# Substitutions in an antibody Fv against toxin higB-1

Target, bacterial toxin higB-1: MIHSFKDARLENLFRQGKHQAGLPTEITESIISRLAVIHSATTVKDLTSNSLRYEKLPMTRNKYSSVRVNSKYRLFFTWNDGAHDVHLSAHNYKSLLN

Starting Fv, with heavy and light chains each numbered sequentially: VH: QVQLQESGPGLVKPSETLSLTCTVSGFSVSSSRKHWVRQAPGKGLEWLGVITPSGTTYYNTPFTSRLTISVDTSKNQFSLKLSSVTAADTAVYYCARSDLAEIHHWGQGTLVTVSS VL: EIVLTQSPDFQSVTPKEKVTITCRASQSVYVLLHWYQQKPDQSPKLLIKHANDPVSGIPSRFSGSGSGTDFTLTINSLEAEDAATYYCQQFFSLPFTFGQGTKLEIK

Predicted starting complex, target first:
Amino acid sequence: MIHSFKDARLENLFRQGKHQAGLPTEITESIISRLAVIHSATTVKDLTSNSLRYEKLPMTRNKYSSVRVNSKYRLFFTWNDGAHDVHLSAHNYKSLLN
Amino acid sequence: QVQLQESGPGLVKPSETLSLTCTVSGFSVSSSRKHWVRQAPGKGLEWLGVITPSGTTYYNTPFTSRLTISVDTSKNQFSLKLSSVTAADTAVYYCARSDLAEIHHWGQGTLVTVSS
Amino acid sequence: EIVLTQSPDFQSVTPKEKVTITCRASQSVYVLLHWYQQKPDQSPKLLIKHANDPVSGIPSRFSGSGSGTDFTLTINSLEAEDAATYYCQQFFSLPFTFGQGTKLEIK
């Protein structure tokens, strides 16, 4: 279950299905599909689909996990009985090291 | 290309166990959510359960005591067992795959009749 | 468990008419609702995913709308081949559930 979003655009997209300014339009459906899988997961093991390319991020001491949206973007989140702080990034880890 | 095919007996006696196998191709049986859905004659679709890539199962509430979904990775197959069947379990049974949230790929379905 | 209630259960329709089918969820499913078409003696076929996203290859006359609890499937100009049963399904929470179906027949 997704408990929180760090990015309100993702929350609005997930709740309403409407395009959000500043999100790449070409990946909107891919974002919704990945959010749906994350939301229905009861454990992180439910995220090990090959399409998702699930990863824990060792550089964050495994605090953050990610799933792939496309070659350019991933969804990042922390896991504690569900996903928290869900946000989109262009494979940039620097924002997660703080 | 993704394909799913159900197989098993078309006739099962009451109180016995209904057993079906879904043979898959075009994907690894371990890499996706795998569903069973059934449809009683003239009735709607009924979701039975799912097995995840990690092997975790989730069943629809009426079936939690009678349903087992399992995977055989060596044969690229997954299976359904439904115990203690009655005439109410007569249906077309579909195996299906979702890689993400939606079910894109369905087997052709197999009719199972529960009769004396 | 989330109950999906479709309306109508059955409708006899004339070709070229606009057809609207509704699906109401017992609680919000956000946009995690899908529409399937099932023709007689066939497996279901995914038409619309995530409320409003038609699957590639689906005729443009099919569209979906809604979010939360109220969803609509629209066929803008019905063709004879659209005679089928239509199901909504939610993928918001386990157990995943289907609506009871809407059967369309040609007059």
């Amino acid at each position: 279950m997704i408990h929180s979003f760090k990015d309100a655009r993702l929350e609005n997209l997930f709740r309403q299905g409407k395009h959000q300014a500043g999100l790449p339009t070409e990946i909107t459906e891919s974002i919704i599909s990945r959010l749906a899988v994350i939301h229905s997961a009861t454990t992180v093991k439910d995220l090990t689909s090959n399409s998702l390319r699930y990863e824990k991020l060792p550089m964050t001491r495994n605090k953050y996990s990610s799933v792939r949206v496309n070659s350019k973007y991933r969804l990042f989140f922390t896991w504690n009985d569900g996903a928290h702080d869900v946000h989109l990034s262009a494979h940039n880890y620097k924002s997660l090291l703080n | 290309q993704v394909q799913l095919q159900e197989s098993g007996p078309g006739l099962v006696k009451p109180s016995e166990t209904l057993s079906l196998t879904c043979t898959v191709s075009g994907f690894s049986v371990s890499s996706s959510r795998k569903h069973w859905v059934r449809q009683a004659p003239g009735k709607g679709l009924e979701w039975l359960g799912v097995i995840t890539p990690s092997g975790t199962t989730y069943y629809n509430t009426p079936f939690t005591s009678r349903l087992t979904i399992s995977v055989d990775t060596s044969k690229n197959q997954f299976s359904l067992k439904l115990s203690s069947v009655t005439a109410a379990d007569t249906a077309v049974y579909y195996c299906a795959r979702s890689d993400l949230a939606e079910i894109h790929h369905w087997g052709q379905g197999t009719l199972v009749t529960v009769s004396s | 468990e989330i109950v999906l209630t479709q309306s109508p259960d059955f409708q006899s329709v004339t070709p070229k008419e606009k057809v609207t089918i509704t699906c109401r969820a017992s609680q919000s499913v956000y946009v995690l609702l899908h529409w399937y078409q099932q023709k007689p003696d066939q497996s279901p076929k995914l038409l619309i995913k995530h409320a409003n996203d038609p699957v590639s290859g689906i005729p443009s006359r099919f569209s979906g709308s809604g979010s939360g609890t109220d969803f609509t499937l629209t066929i803008n100009s019905l063709e004879a081949e659209d005679a089928a049963t239509y199901y909504c399904q939610q993928f918001f929470s386990l157990p995943f559930t289907f609506g009871q179906g809407t059967k369309l027949e040609i007059k």

All structures and binding effects described here were computed, not measured.

## Arginine in place of heavy Thr52, leucine in place of heavy Ala101 and light His50

Heavy Thr52 grazed target Asp46, heavy Ala101 rested on target Ala36, and light His50 lay against target Ile32 and Ser33. Predicted affinity decreased sharply from the starting design. No reliable binding pose emerged, and no single substitution could be blamed.

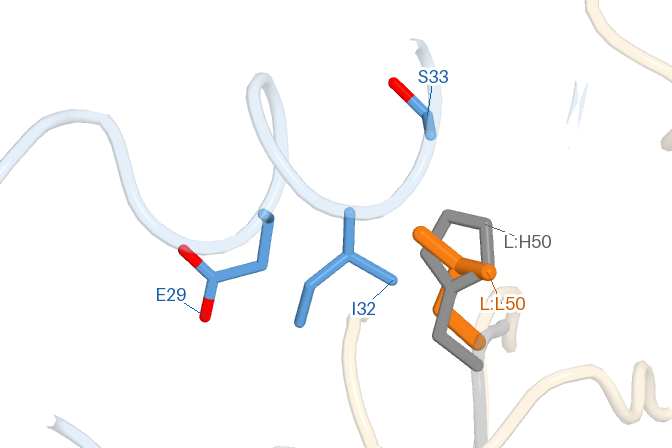
Leucine (orange) in place of light His50 (gray), with target Glu29, Ile32 and Ser33 (blue). The close-ups each come from a single predicted structure, whose polar contacts are dashed; some don't hold up in repeat predictions, and the text doesn't count them.

## Histidine in place of heavy Tyr58, glycine in place of light Tyr30

Heavy Tyr58 hydrogen-bonded to target Thr42, while light Tyr30, in CDR-L1, covered target Phe14 and hydrogen-bonded to Arg15. The predicted effect was negative. Histidine touched Thr42 without the bond, and glycine scarcely reached either partner. Either loss may have mattered.

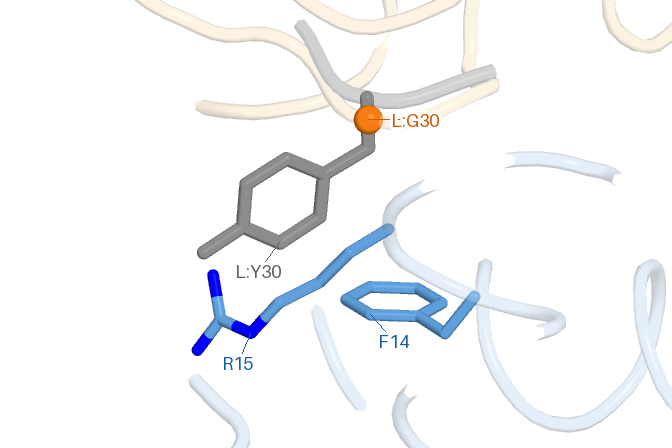
Glycine in place of light Tyr30, with target Phe14 and Arg15.

## Threonine in place of heavy Glu102, glutamine in place of light Tyr30, tyrosine in place of light Leu32

Heavy Glu102 had no stable contact, whereas light Tyr30 and Leu32 shared target Phe14 and met Arg15 and Ala36, respectively. This candidate was much less likely to bind, by the model. Its placement was uncertain, so crowding by the larger Tyr32 remained only a possibility.

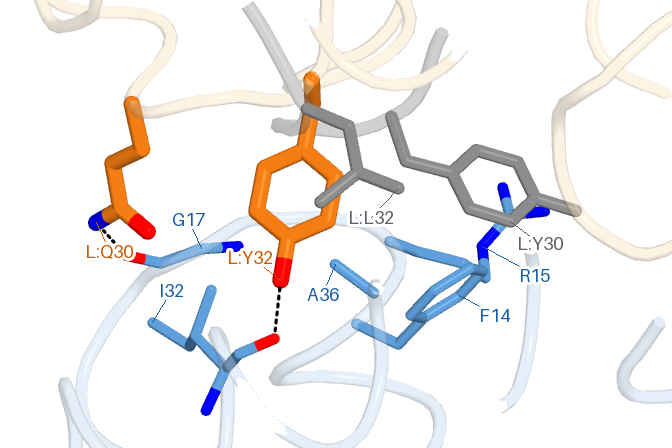
Tyrosine and glutamine in place of light Leu32 and Tyr30, with target Phe14, Arg15 and Ala36.

## Tyrosine in place of heavy Asp99, glutamate in place of light Tyr30

Heavy Asp99, in CDR-H3, brushed target Ser51, and light Tyr30 lay on target Phe14 and Arg15. Together the substitutions were expected to reduce affinity greatly. Without a dependable pose, contacts could not explain why.

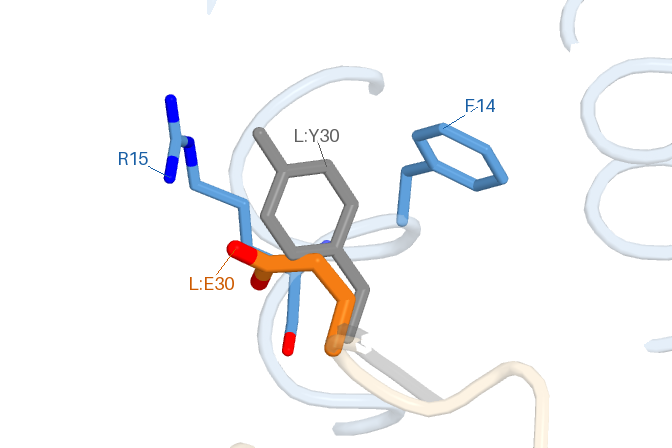
Glutamate in place of light Tyr30, overlaid on the earlier design's pose, with target Phe14 and Arg15.

## Aspartate in place of heavy Ser31

This CDR-H1 serine only skimmed target Ser49. Predicted affinity was essentially unchanged. Aspartate hydrogen-bonded to target Asn50, perhaps gaining little over bonding to water.

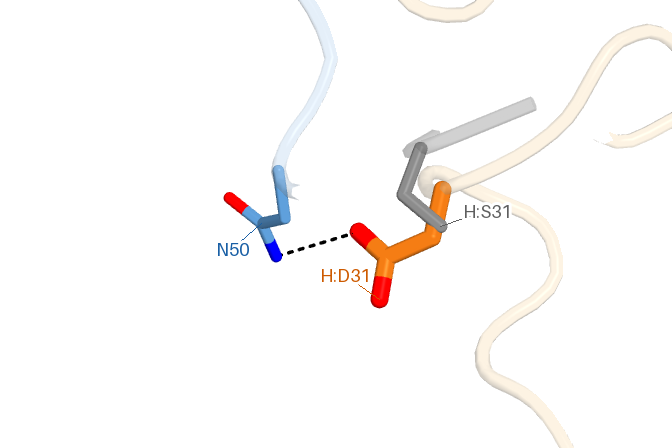
Aspartate in place of heavy Ser31, with target Asn50.

## Methionine in place of heavy Arg33, tryptophan in place of light Tyr30

Heavy Arg33 hydrogen-bonded to target Ser40, and light Tyr30 contacted target Phe14 and Arg15. The predicted effect was neutral, and the starting design remained the best so far. Methionine made no lasting contact, while tryptophan lost the Arg15 bond but extended to target His39. Added packing, here and at target Asp46, may have offset the lost bonds.

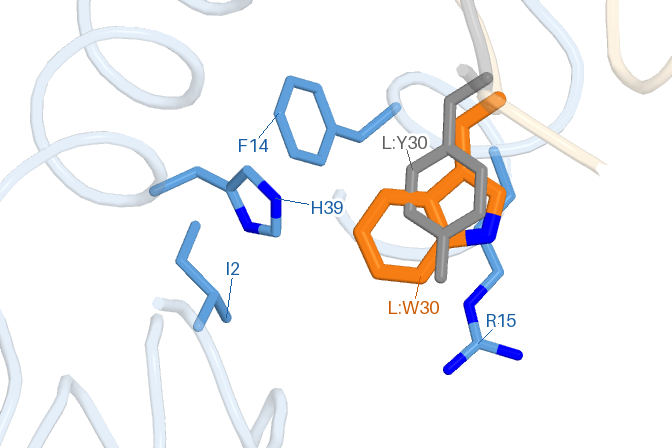
Tryptophan in place of light Tyr30, with target Phe14, Arg15 and His39.

## Phenylalanine in place of light Asp53

This CDR-L2 aspartate sat against another acid, target Glu29. Predicted affinity increased, and the substitution was carried forward. The ring lay against target Glu29 and Ile32, light Lys49 formed a salt bridge with Glu29, and heavy Leu100 reached target Leu52. Relief of repulsion and new hydrophobic packing probably both contributed.

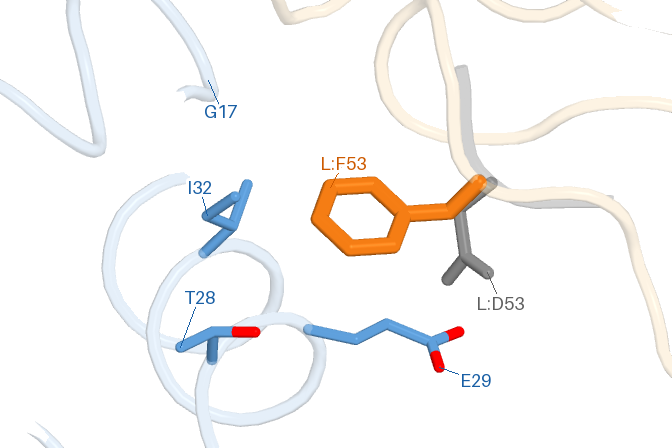
Phenylalanine in place of light Asp53, with target Glu29 and Ile32.

## Leucine in place of heavy Glu102

In the best design so far, this CDR-H3 glutamate grazed target Ser33. The candidate was about as likely to bind, by the model, and was set aside. Leucine found no consistent partner, suggesting a peripheral position.

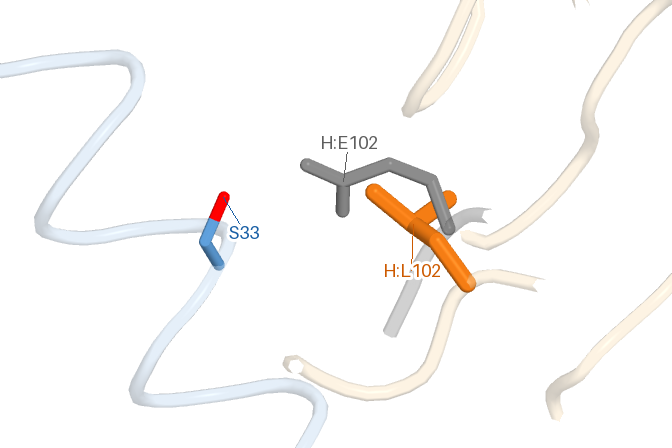
Leucine in place of heavy Glu102, with target Ser33.

## Glycine in place of light Tyr30, tyrosine in place of light Phe92

Light Tyr30 covered target Phe14 and Arg15, and light Phe92, in CDR-L3, met target His39. Predicted affinity held level, and neither substitution was kept. Glycine gave up most contact, but light Tyr92 and Val31 now packed against Phe14 and added hydrogen bonds through their backbones, plausibly compensating.

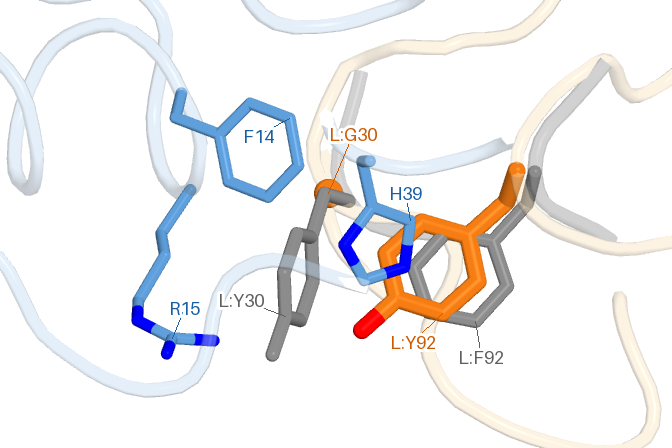
Tyrosine and glycine in place of light Phe92 and Tyr30, with target Phe14, Arg15 and His39.

## Glutamate in place of heavy Leu100, aspartate in place of light Leu32

Heavy Leu100 nestled against target Ser33, Val37 and Leu52, and light Leu32 against target Phe14 and Ala36. The pair was expected to reduce affinity. Glutamate bonded to Ser33 and formed a salt bridge with target Arg34, while aspartate hardly reached Ala36. Polar gains apparently could not repay the lost hydrophobic packing.

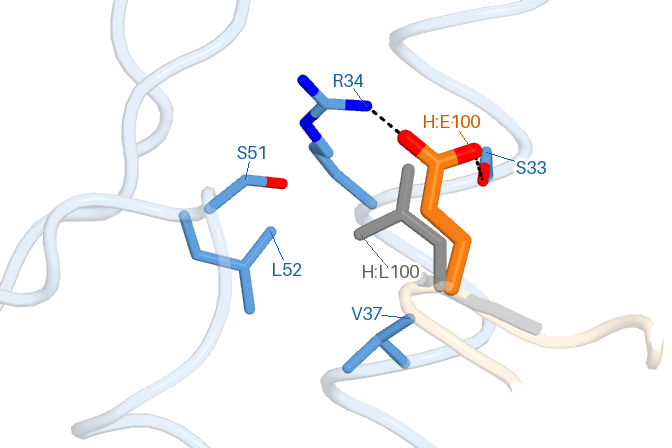
Glutamate in place of heavy Leu100, with target Ser33, Arg34, Val37 and Leu52.

## Phenylalanine in place of light Leu94

This CDR-L3 leucine made glancing contact with target Ser40. The predicted effect was negligible, so leucine stayed. Phenylalanine also only brushed Ser40, probably burying little extra surface.

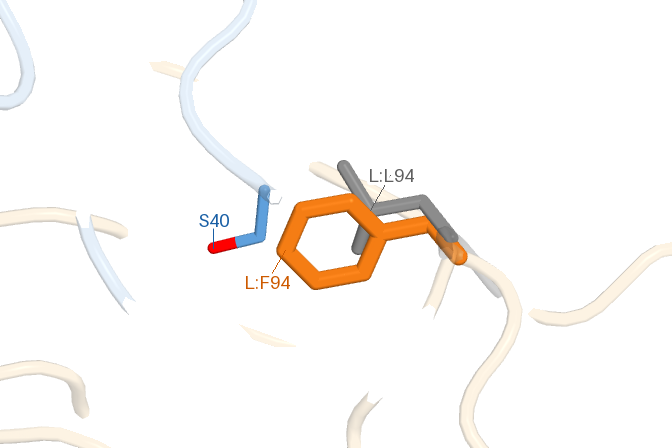
Phenylalanine in place of light Leu94, with target Ser40.

## Methionine in place of light Phe91

Light Phe91 likewise lay just within reach of target Ser40. No appreciable change in affinity was predicted, and phenylalanine was retained. Methionine had no persistent contact, but there was apparently little to lose.

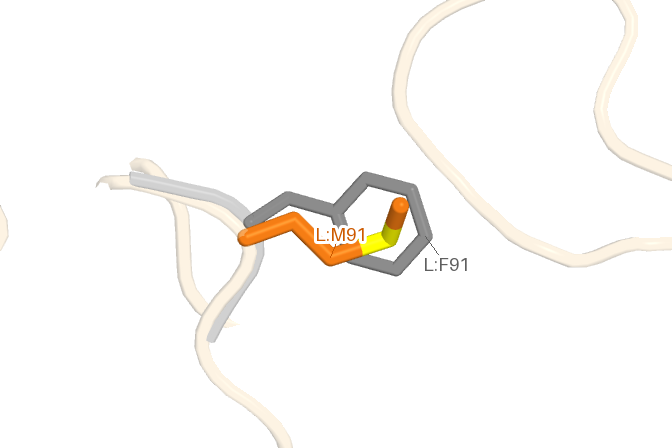
Methionine in place of light Phe91, with no target residue near enough to draw.

## Leucine in place of heavy Asp99

By now this aspartate hydrogen-bonded to target Ser51. Predicted affinity stayed similar, and the candidate was not adopted. The bond vanished while heavy Leu100 gained contact with target Arg34, suggesting that it was dispensable or compensated for.

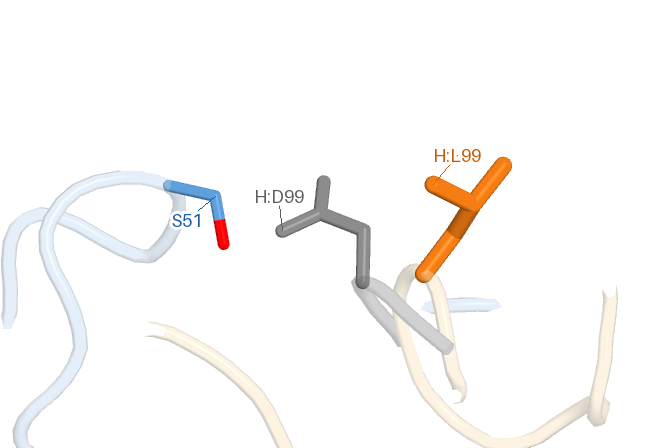
Leucine in place of heavy Asp99, with target Ser51.

## Arginine in place of light Phe53

The phenylalanine lay across target Glu29 and Ile32. Predicted affinity decreased. Arginine touched Glu29 without forming a salt bridge and lost Ile32, while light His50 lost a hydrogen bond to target Ser33. This site seemed to reward nonpolar packing over complementary charge.

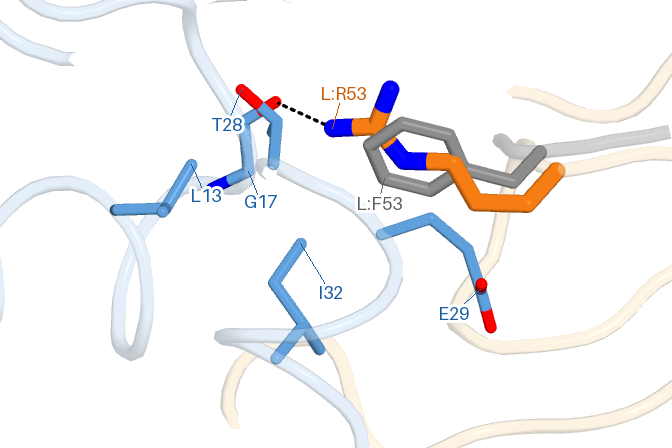
Arginine in place of light Phe53, with target Glu29 and Ile32.

## Tryptophan in place of heavy Ser54 and Leu100, tyrosine in place of heavy Asp99

Heavy Ser54 met target Lys45, Asp99 bonded to target Ser51, and Leu100 contacted target Ser33, Val37 and Leu52. By the model, this candidate was less likely to bind. Trp54 bonded to the Lys45 backbone, Tyr99 kept the Ser51 bond, and Trp100 exchanged Ser33 for target Arg34. Heavy Tyr58 lost a bond to target Asp46. Excess bulk was a possible cause, though the contacts gave no clear explanation.

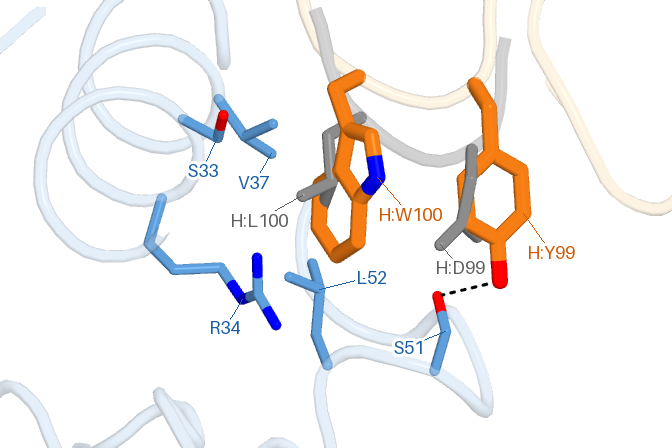
Tryptophan and tyrosine in place of heavy Leu100 and Asp99, with target Arg34, Val37, Ser51 and Leu52.

## Aspartate in place of heavy Ser31, isoleucine in place of heavy Pro53

Heavy Ser31 skimmed target Ser49 and Asn50, and heavy Pro53, in CDR-H2, rested on Ser49. The predicted effect was positive, and both substitutions were kept. Aspartate hydrogen-bonded to Asn50, isoleucine spanned target Asp46 and Ser49, and heavy Ser54 bonded to Asp46 as heavy Tyr58 let go. Since aspartate alone had been neutral in the starting design, the gain probably depended on isoleucine or the combination.

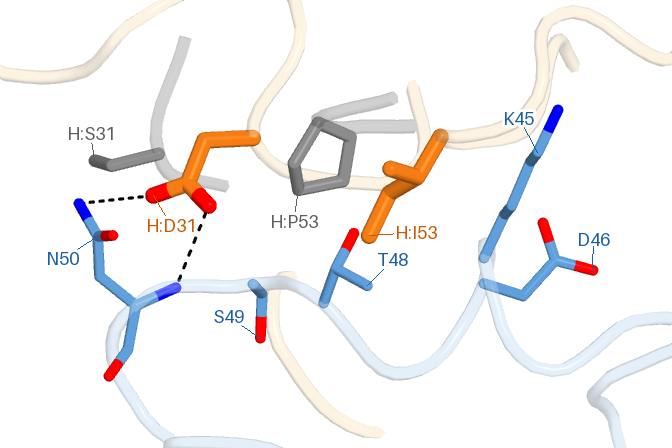
Isoleucine and aspartate in place of heavy Pro53 and Ser31, with target Asp46, Ser49 and Asn50.

## Arginine in place of heavy Thr52, tryptophan in place of heavy Ala101, glutamine in place of light Asn52

Heavy Thr52 now hydrogen-bonded to target Asp46, heavy Ala101 touched target Ala36, and light Asn52 grazed target Gly17. These substitutions were expected to enhance affinity and were retained. Arginine formed a salt bridge with Asp46, tryptophan covered target Ala36 and Val37 and hydrogen-bonded to Ser40, and glutamine bonded to the Gly17 backbone. Heavy Arg33 gained bonds to the target backbone, although heavy Asp31 lost contacts. Charge pairing, broader packing and longer reach may all have helped, but none was isolated. Arg52 had also appeared in the unfavorable first candidate, so the accompanying changes evidently mattered.

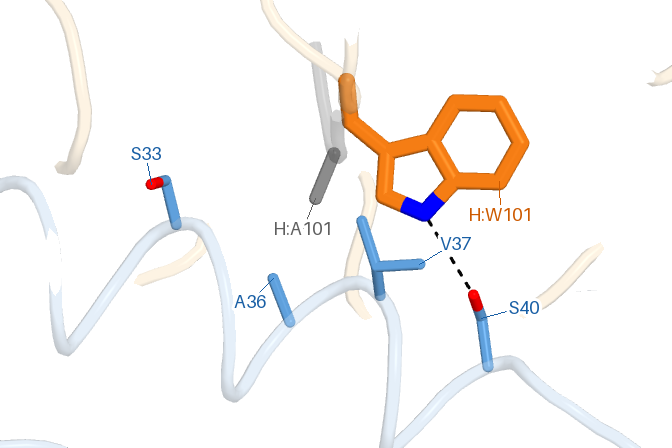
Tryptophan in place of heavy Ala101, with target Ala36, Val37 and Ser40.

## The final design and the target's preferences

The best design overall combined heavy Asp31, Arg52, Ile53 and Trp101 with light Gln52 and Phe53. Its predicted affinity was far above the starting design's, and its interface was modelled with confidence.

Final sequence: VH: QVQLQESGPGLVKPSETLSLTCTVSGFSVSDSRKHWVRQAPGKGLEWLGVIRISGTTYYNTPFTSRLTISVDTSKNQFSLKLSSVTAADTAVYYCARSDLWEIHHWGQGTLVTVSS VL: EIVLTQSPDFQSVTPKEKVTITCRASQSVYVLLHWYQQKPDQSPKLLIKHAQFPVSGIPSRFSGSGSGTDFTLTINSLEAEDAATYYCQQFFSLPFTFGQGTKLEIK

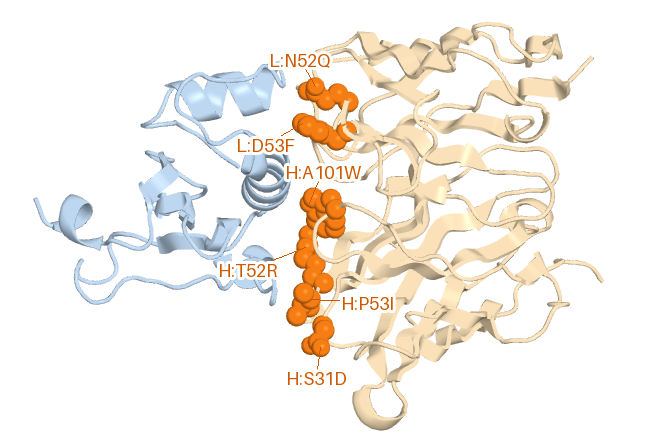
The final complex, with the target pale blue, the binder pale orange and substituted side chains as orange spheres.

The predictions favored hydrophobic and aromatic coverage of the target's helical face: light Phe53 on Glu29 and Ile32, heavy Leu100 and Trp101 around Val37, and light Leu32 on Phe14 and Ala36. They also favored a ring against target Phe14, supplied by light Tyr30 or apparently replaceable from light position 92.

Around this core, they favored matched polar partners: heavy Arg52 and light Lys49 opposite target Asp46 and Glu29, and hydrogen-bond donors, heavy Arg33 and light Gln52, facing the target backbone. Heavy Ile53 added packing on the target loop at Thr48 and Ser49.

The predictions argued against either charge at light position 53 and, as combinations, against acids replacing heavy Leu100 and light Leu32 or large aromatics at heavy positions 54, 99 and 100. Nonpolar swaps at heavy position 102 and light positions 91 and 94, which scarcely reached the target, offered no predicted benefit.